Biochemist: The target is a DUF1508 domain-containing protein from Flavobacteriaceae.

Target sequence: MIEIITKNERNYQFFVKSHSGEVLFTSKIFDDKNEIQQNLKEFKYNTNERQIERKIMPNGKFQFQFQSTQGKILGTSNPYLSEAGMENGIKNFKEALQKA

Starting nanobody, numbered sequentially: DVQLVESGGGLVNPGGSLRLSCAASGRTFSNYLMGWFRQAPGKEREFVVAISSDGTTADAVSLEGRFTISRDNAKNTVYLQINSLRPEDTAVYYCASEEDTSDFYKFLSGKADYWGQGTLVTVSS

Structure prediction before any mutation:
Amino acid sequence: MIEIITKNERNYQFFVKSHSGEVLFTSKIFDDKNEIQQNLKEFKYNTNERQIERKIMPNGKFQFQFQSTQGKILGTSNPYLSEAGMENGIKNFKEALQKA
Amino acid sequence: DVQLVESGGGLVNPGGSLRLSCAASGRTFSNYLMGWFRQAPGKEREFVVAISSDGTTADAVSLEGRFTISRDNAKNTVYLQINSLRPEDTAVYYCASEEDTSDFYKFLSGKADYWGQGTLVTVSS
Repeated sequence: MIEIITKNERNYQFFVKSHSGEVLFTSKIFDDKNEIQQNLKEFKYNTNERQIERKIMPNGKFQFQFQSTQGKILGTSNPYLSEAGMENGIKNFKEALQKA
Repeated sequence: DVQLVESGGGLVNPGGSLRLSCAASGRTFSNYLMGWFRQAPGKEREFVVAISSDGTTADAVSLEGRFTISRDNAKNTVYLQINSLRPEDTAVYYCASEEDTSDFYKFLSGKADYWGQGTLVTVSS
């Protein structure tokens, strides 16, 4: 599930939630909600695995990032304790965006 | 001992307005994020609106700006103003709070540290 919030009606941020309502992914802050909708639509209709980048954090935890087709970082996942947890998070993230 | 107590719920006509209150006790909440969730019958509890300790508000874009939060730190109370009420706004409204750590995702996940018992808002159809 994707939730878009506005902060002081100036800033927008989207979140991807699990079926249980837990936040899996937090976007950067946008000043234009249309940019959010455009990037989500582009991924839904032209899914590109290169937009999802896997990382190992300095503390040894795992995280993924989501980037635009031009390579702009759009947000990050919460940290995971294992690579398997991160891969399941990526699967859930992709499913949520496909269904948006 | 920390408590959040909602009040102001009731029956209201479509198109009307309602103001809910959440009185906090047991400590000063000036450094806390405070906010509101709601749960309609048969639905998951959903985020409505929050206000940070510095006064920044966050609200669900899907609710189209009909829900306004404010806080009165001197009274240790937050308010929810609901305008242009619709039958789909019928729900139990819950006040929730956590220390303001700037990450917000914990609150949005419905995992706030403190919760009220809820107040029922019914919009006649």

Structural biologist: All structures and effects on binding here are computed predictions, not measurements.

Biochemist: What happens when the binder's aspartate 59 goes to glutamine and glycine 110 to glutamine?

Structural biologist: The mutant ranks higher and becomes the template. Position 59, in CDR2, keeps its backbone hydrogen bond with the target's Thr6, while 110, in CDR3, makes no steady contact either way. These contacts don't explain the gain.

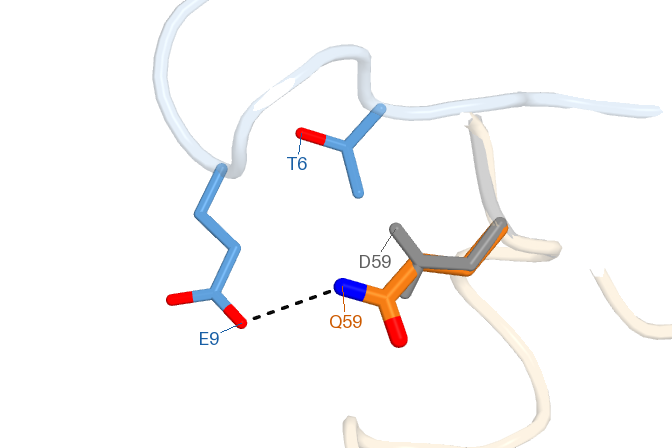
Aspartate 59 to glutamine beside Thr6 and Glu9, with the old side chain gray, the new orange and target residues blue. The close-ups each come from a single predicted structure, whose polar contacts are dashed; the discussion ignores those that don't recur across predictions.

Biochemist: Threonine 56 to arginine, with tyrosine 105 to asparagine?

Structural biologist: It ranks far lower, with no reliable pose. Thr56 only grazes the target's Asn8, but Tyr105 packs against its Val23, a hydrophobic contact that small, polar asparagine may not sustain.

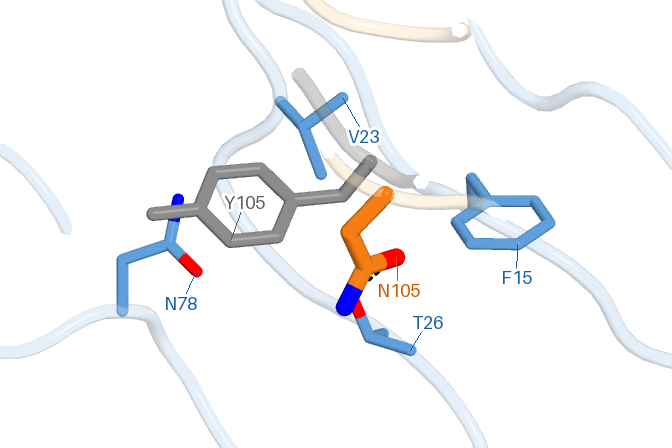
Tyrosine 105 to asparagine, with target Phe15, Val23, Thr26 and Asn78.

Biochemist: Leucine 108 and serine 109, both to aspartate?

Structural biologist: That is predicted to weaken binding greatly, leaving the placement uncertain. In the template, Leu108 covers the target's Ile5 and Phe15, and Ser109 lies against its Glu22. Carboxylates probably suit neither a greasy patch nor an acidic neighbor.

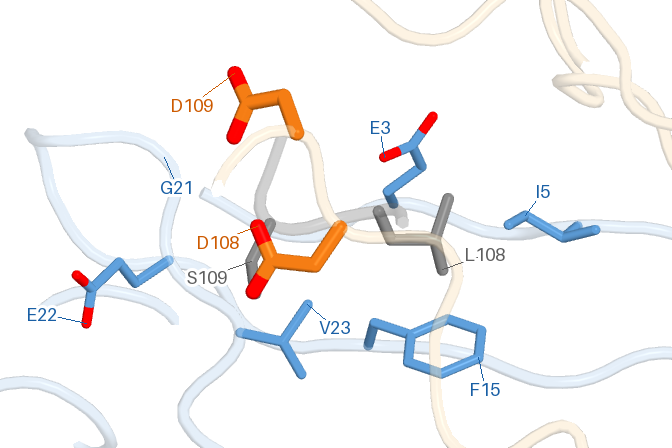
Aspartates replacing 108 and 109, overlaid on the template's pose near target Ile5, Phe15, Glu22 and Val23.

Biochemist: How about threonine 56 to valine and lysine 111 to arginine?

Structural biologist: The pair is computed to be unfavorable. Val56 stays peripheral, while Arg111 loses lysine's salt bridge to the target's Glu22, despite keeping the charge. A new hydrogen bond from Tyr105 to the target's Asn78 apparently doesn't compensate.

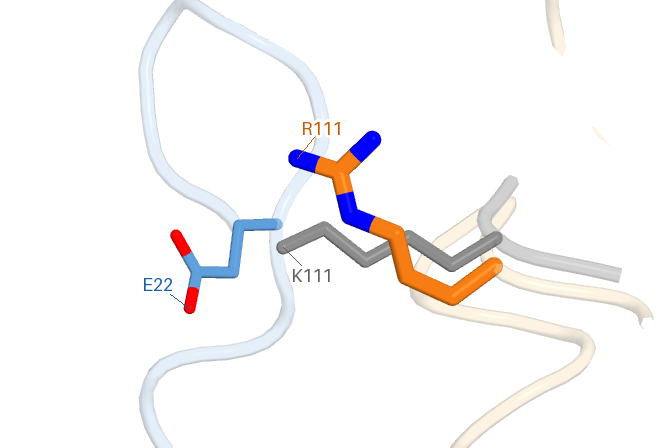
Lysine 111 to arginine, with target Glu22.

Biochemist: Threonine 57 to tyrosine, plus glutamine 59 to tryptophan?

Structural biologist: This ranks far lower, and no dependable pose emerges. The original residues pair, backbone to backbone, with the target's Asn8 and Thr6 respectively. Two bulky rings might disturb that strand-like pairing.

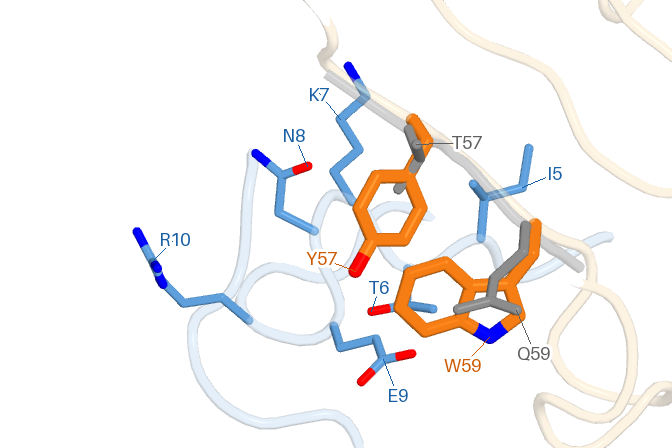
Tyrosine and tryptophan replacing 57 and 59, overlaid on the template's pose along target Ile5 to Arg10.

Biochemist: And alanine 58 to aspartate with glutamine 59 to threonine?

Structural biologist: These are computed to be strongly unfavorable, with the pose unresolved. Ala58 lightly touches the target's Ile5, Thr6 and Lys7. A charge beside Ile5 could be costly, though threonine may share the blame.

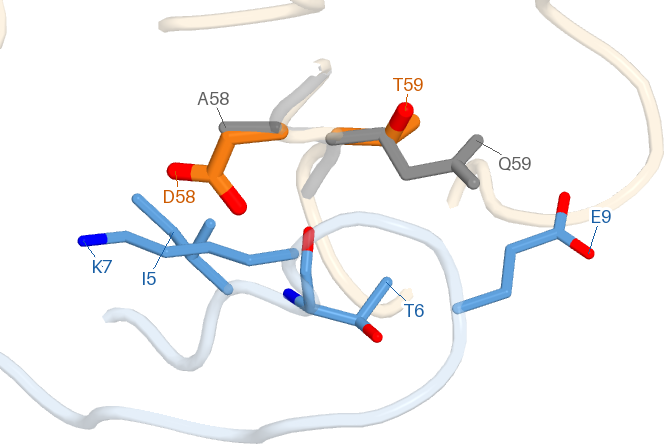
Aspartate and threonine replacing 58 and 59, overlaid on the template's pose near target Ile5, Thr6 and Lys7.

Biochemist: What of phenylalanine 104 to tyrosine and lysine 106 to arginine?

Structural biologist: They are predicted to strengthen binding, and both enter the template. The CDR3 ring at 104 still packs on the target's Ile5 and Lys7 and now reaches Phe15. Neither residue at 106 makes steady contact, but its contribution can't be separated.

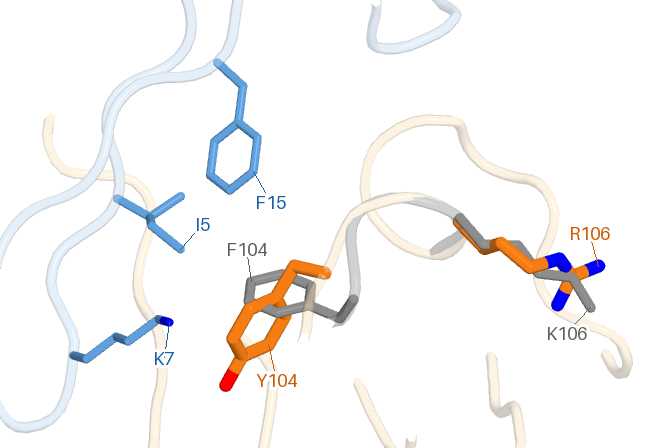
Phenylalanine 104 to tyrosine and lysine 106 to arginine, with target Ile5, Lys7 and Phe15.

Biochemist: Tyrosine 104 to asparagine, alongside serine 109 to isoleucine?

Structural biologist: The mutant ranks far lower. The pose shifts, and Asn104 loses all the ring's packing. Ile109 rests on the target's Phe15 and Val23 but gives up serine's hydrogen bond to the Val23 backbone. Added hydrophobic bulk seemingly cannot replace what is lost.

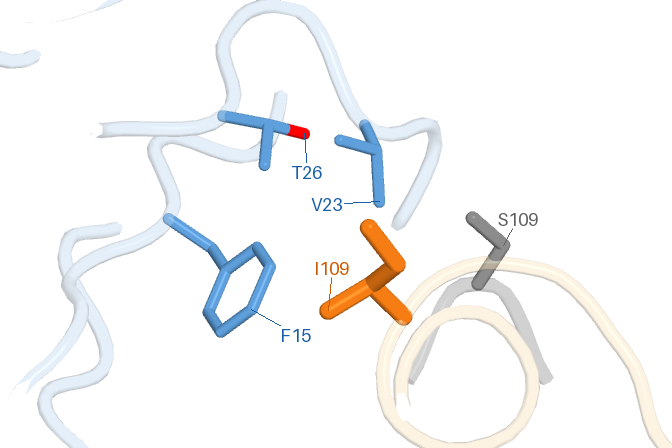
Serine 109 to isoleucine, with the old binder overlaid on the new pose near target Phe15, Val23 and Thr26.

Biochemist: Glycine 55 to tyrosine and tyrosine 105 to proline?

Structural biologist: Predicted binding weakens sharply, with no trustworthy pose. Gly55, in CDR2, only brushes the target's Asn8. Proline removes the ring lying on its Val23 and may constrain CDR3.

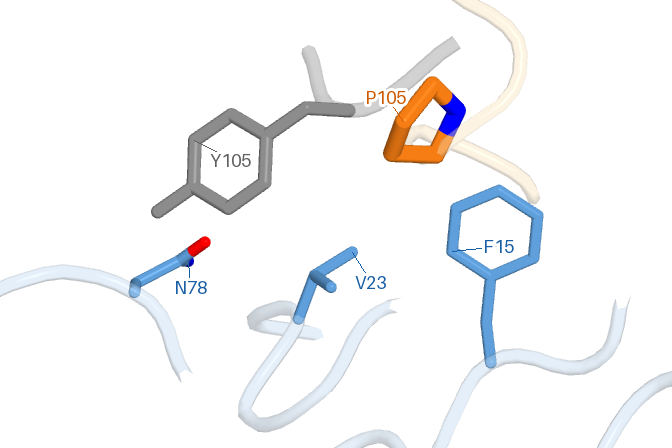
Tyrosine 105 to proline, with target Phe15, Val23 and Asn78.

Biochemist: Suppose tyrosine 105 to proline comes with tyrosine 32 to arginine?

Structural biologist: That also ranks far lower, and the binder cannot be placed reliably. Tyr32, in CDR1, has no steady target contact, so suspicion falls on the shared proline.

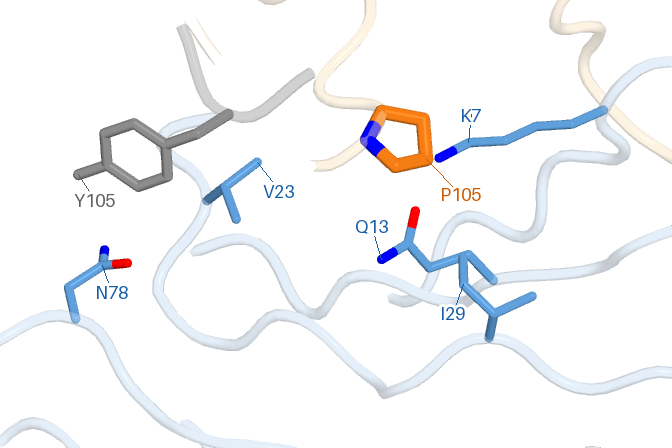
Tyrosine 105 to proline, overlaid on the template's pose near target Val23 and Asn78.

Biochemist: And tyrosine 105 to proline with alanine 58 to tyrosine?

Structural biologist: It ranks lower, though less drastically. Pro105 scarcely reaches the target's Val23, while Tyr58 packs against its Ile5 and Lys7, which may partly offset the loss.

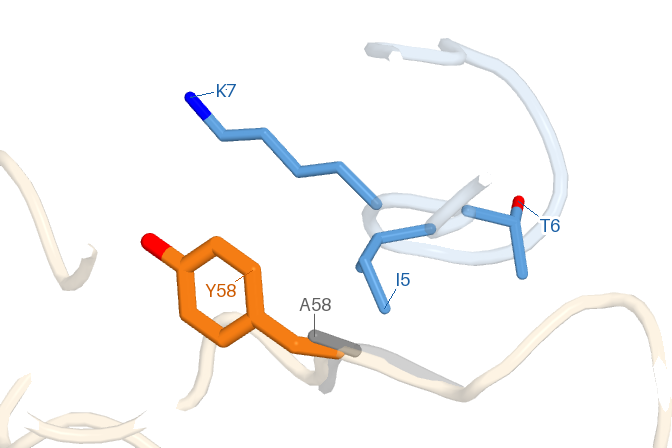
Alanine 58 to tyrosine, with target Ile5, Thr6 and Lys7.

Biochemist: Glycine 55 to asparagine, together with serine 109 to glycine?

Structural biologist: The combination is computed to be very unfavorable. Asn55 remains marginal. Without the hydroxyl, 109 loses its hydrogen bond to the target's Val23 backbone, and Lys111's salt bridge to the target's Glu22 disappears too. Serine may steady this stretch of CDR3.

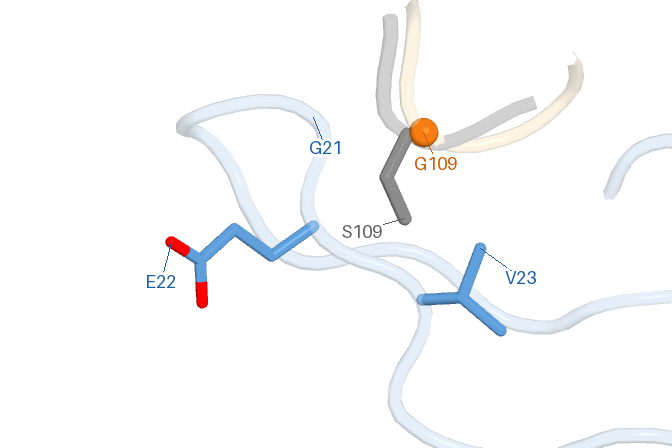
Serine 109 to glycine, with target Gly21, Glu22 and Val23.

Biochemist: Alanine 58 to tyrosine, with tyrosine 104 to phenylalanine?

Structural biologist: This ranks higher, giving a new template. Tyr58 packs on the target's Ile5 and Lys7, while Phe104 keeps Ile5 and Phe15 but leaves Lys7. Gln59 gains a hydrogen bond to the target's Glu9, though Leu108 loses one to its Lys17. A ring plausibly covers isoleucine and lysine's hydrocarbon stem better than alanine, but neither replacement is isolated.

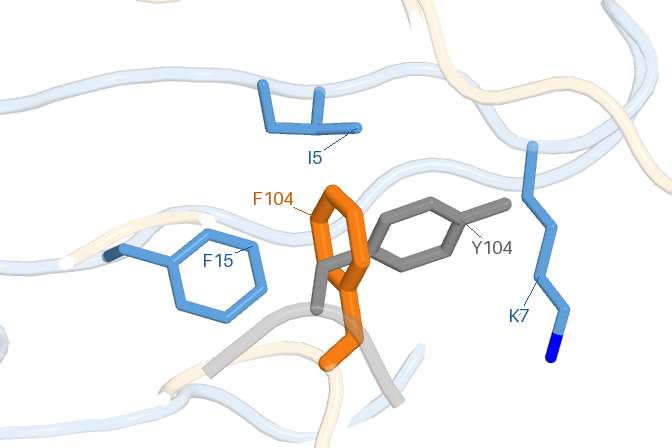
Tyrosine 104 to phenylalanine, with target Ile5, Lys7 and Phe15.

Biochemist: Tyrosine 58 to arginine and glutamine 59 to aspartate?

Structural biologist: They are predicted to weaken binding severely. Arg58 still packs but brings positive charge close to the target's Lys7. Asp59 keeps the backbone pairing yet loses the hydrogen bond to the target's Glu9. Both charges look mismatched.

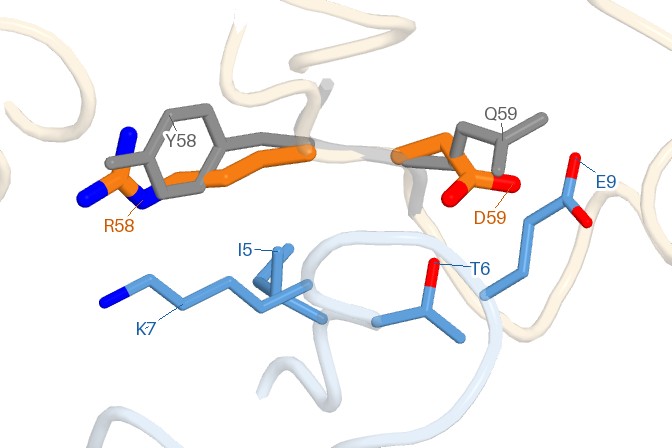
Arginine and aspartate replacing 58 and 59, with target Ile5, Thr6, Lys7 and Glu9.

Biochemist: What if tyrosine 58 to arginine accompanies glutamine 59 to proline?

Structural biologist: It ranks far lower, without a credible pose. Besides arginine's possible repulsion, proline lacks the amide hydrogen that pairing with the target's Thr6 probably needs.

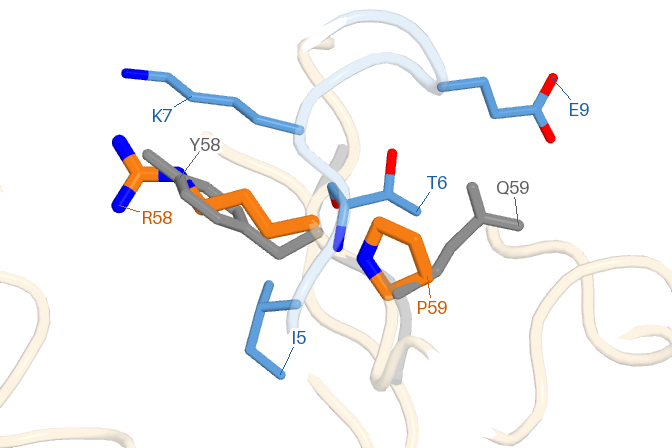
Arginine and proline replacing 58 and 59, overlaid on the template's pose near target Thr6, Lys7 and Glu9.

Biochemist: Glycine 55 to aspartate, plus leucine 108 to histidine?

Structural biologist: That is computed to be unfavorable. Asp55 hardly touches the target. His108 keeps the target's Ile5 and Phe15 and hydrogen-bonds to its Glu3, but both it and Ser109 lose their hold on Val23. Leucine seems to fit this hydrophobic patch better.

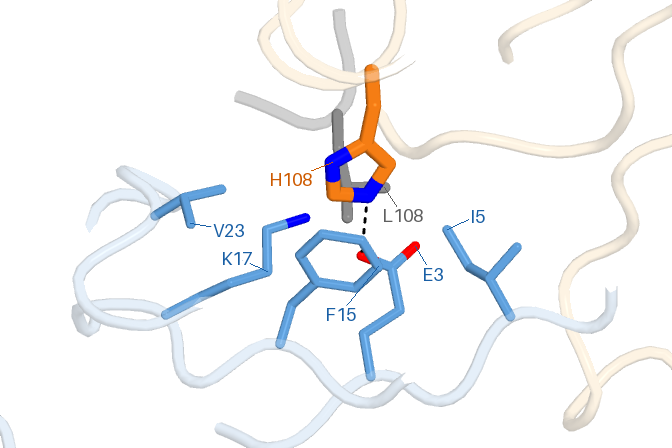
Leucine 108 to histidine, with target Glu3, Ile5, Phe15 and Val23.

Biochemist: Tyrosine 58 to glutamine and glutamine 59 to arginine?

Structural biologist: This mutant ranks far lower, with its placement in doubt. It removes the ring over the target's Ile5 and Lys7, and arginine, although opposite in charge to the target's Glu9, brings no apparent rescue.

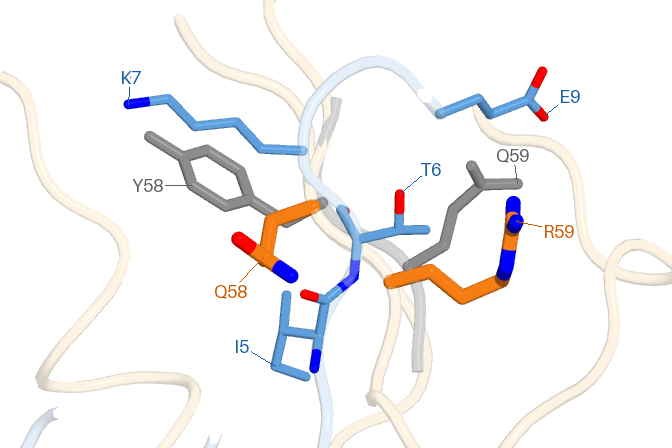
Glutamine and arginine replacing 58 and 59, overlaid on the template's pose near target Ile5, Lys7 and Glu9.

Biochemist: Which design comes out best?

Structural biologist: The template carrying Tyr58, Gln59, Arg106 and Gln110, with Phe104 restored. It ranks far higher than the start, and its predicted interface is moderately confident.

Final sequence: DVQLVESGGGLVNPGGSLRLSCAASGRTFSNYLMGWFRQAPGKEREFVVAISSDGTTYQAVSLEGRFTISRDNAKNTVYLQINSLRPEDTAVYYCASEEDTSDFYRFLSQKADYWGQGTLVTVSS

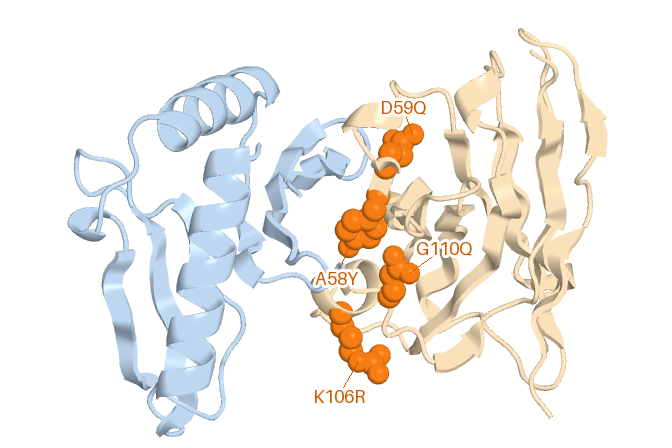
The final complex, target pale blue and binder pale orange, with side chains differing from the start as orange spheres.

Biochemist: So what does this target want from a binder?

Structural biologist: The predictions favor backbone pairing beside hydrophobic packing. The binder's Thr57, Gln59 and framework Val61 pair with the target's Asn8, Thr6 and Ile4, with neutral glutamine also reaching Glu9. Aromatic rings at 58, 104 and 105, Leu108 and framework Phe47 together cover the target's Ile5, Lys7, Phe15 and Val23. Ser109 supplies a small hydrogen-bond donor for the Val23 backbone.

Since the replacements come in pairs, individual preferences are inferences. Still, the predictions argue against proline at 59 or 105, charges at 58 or 59, small polar substitutes for the rings, polar residues at 108, and losing the hydroxyl at 109.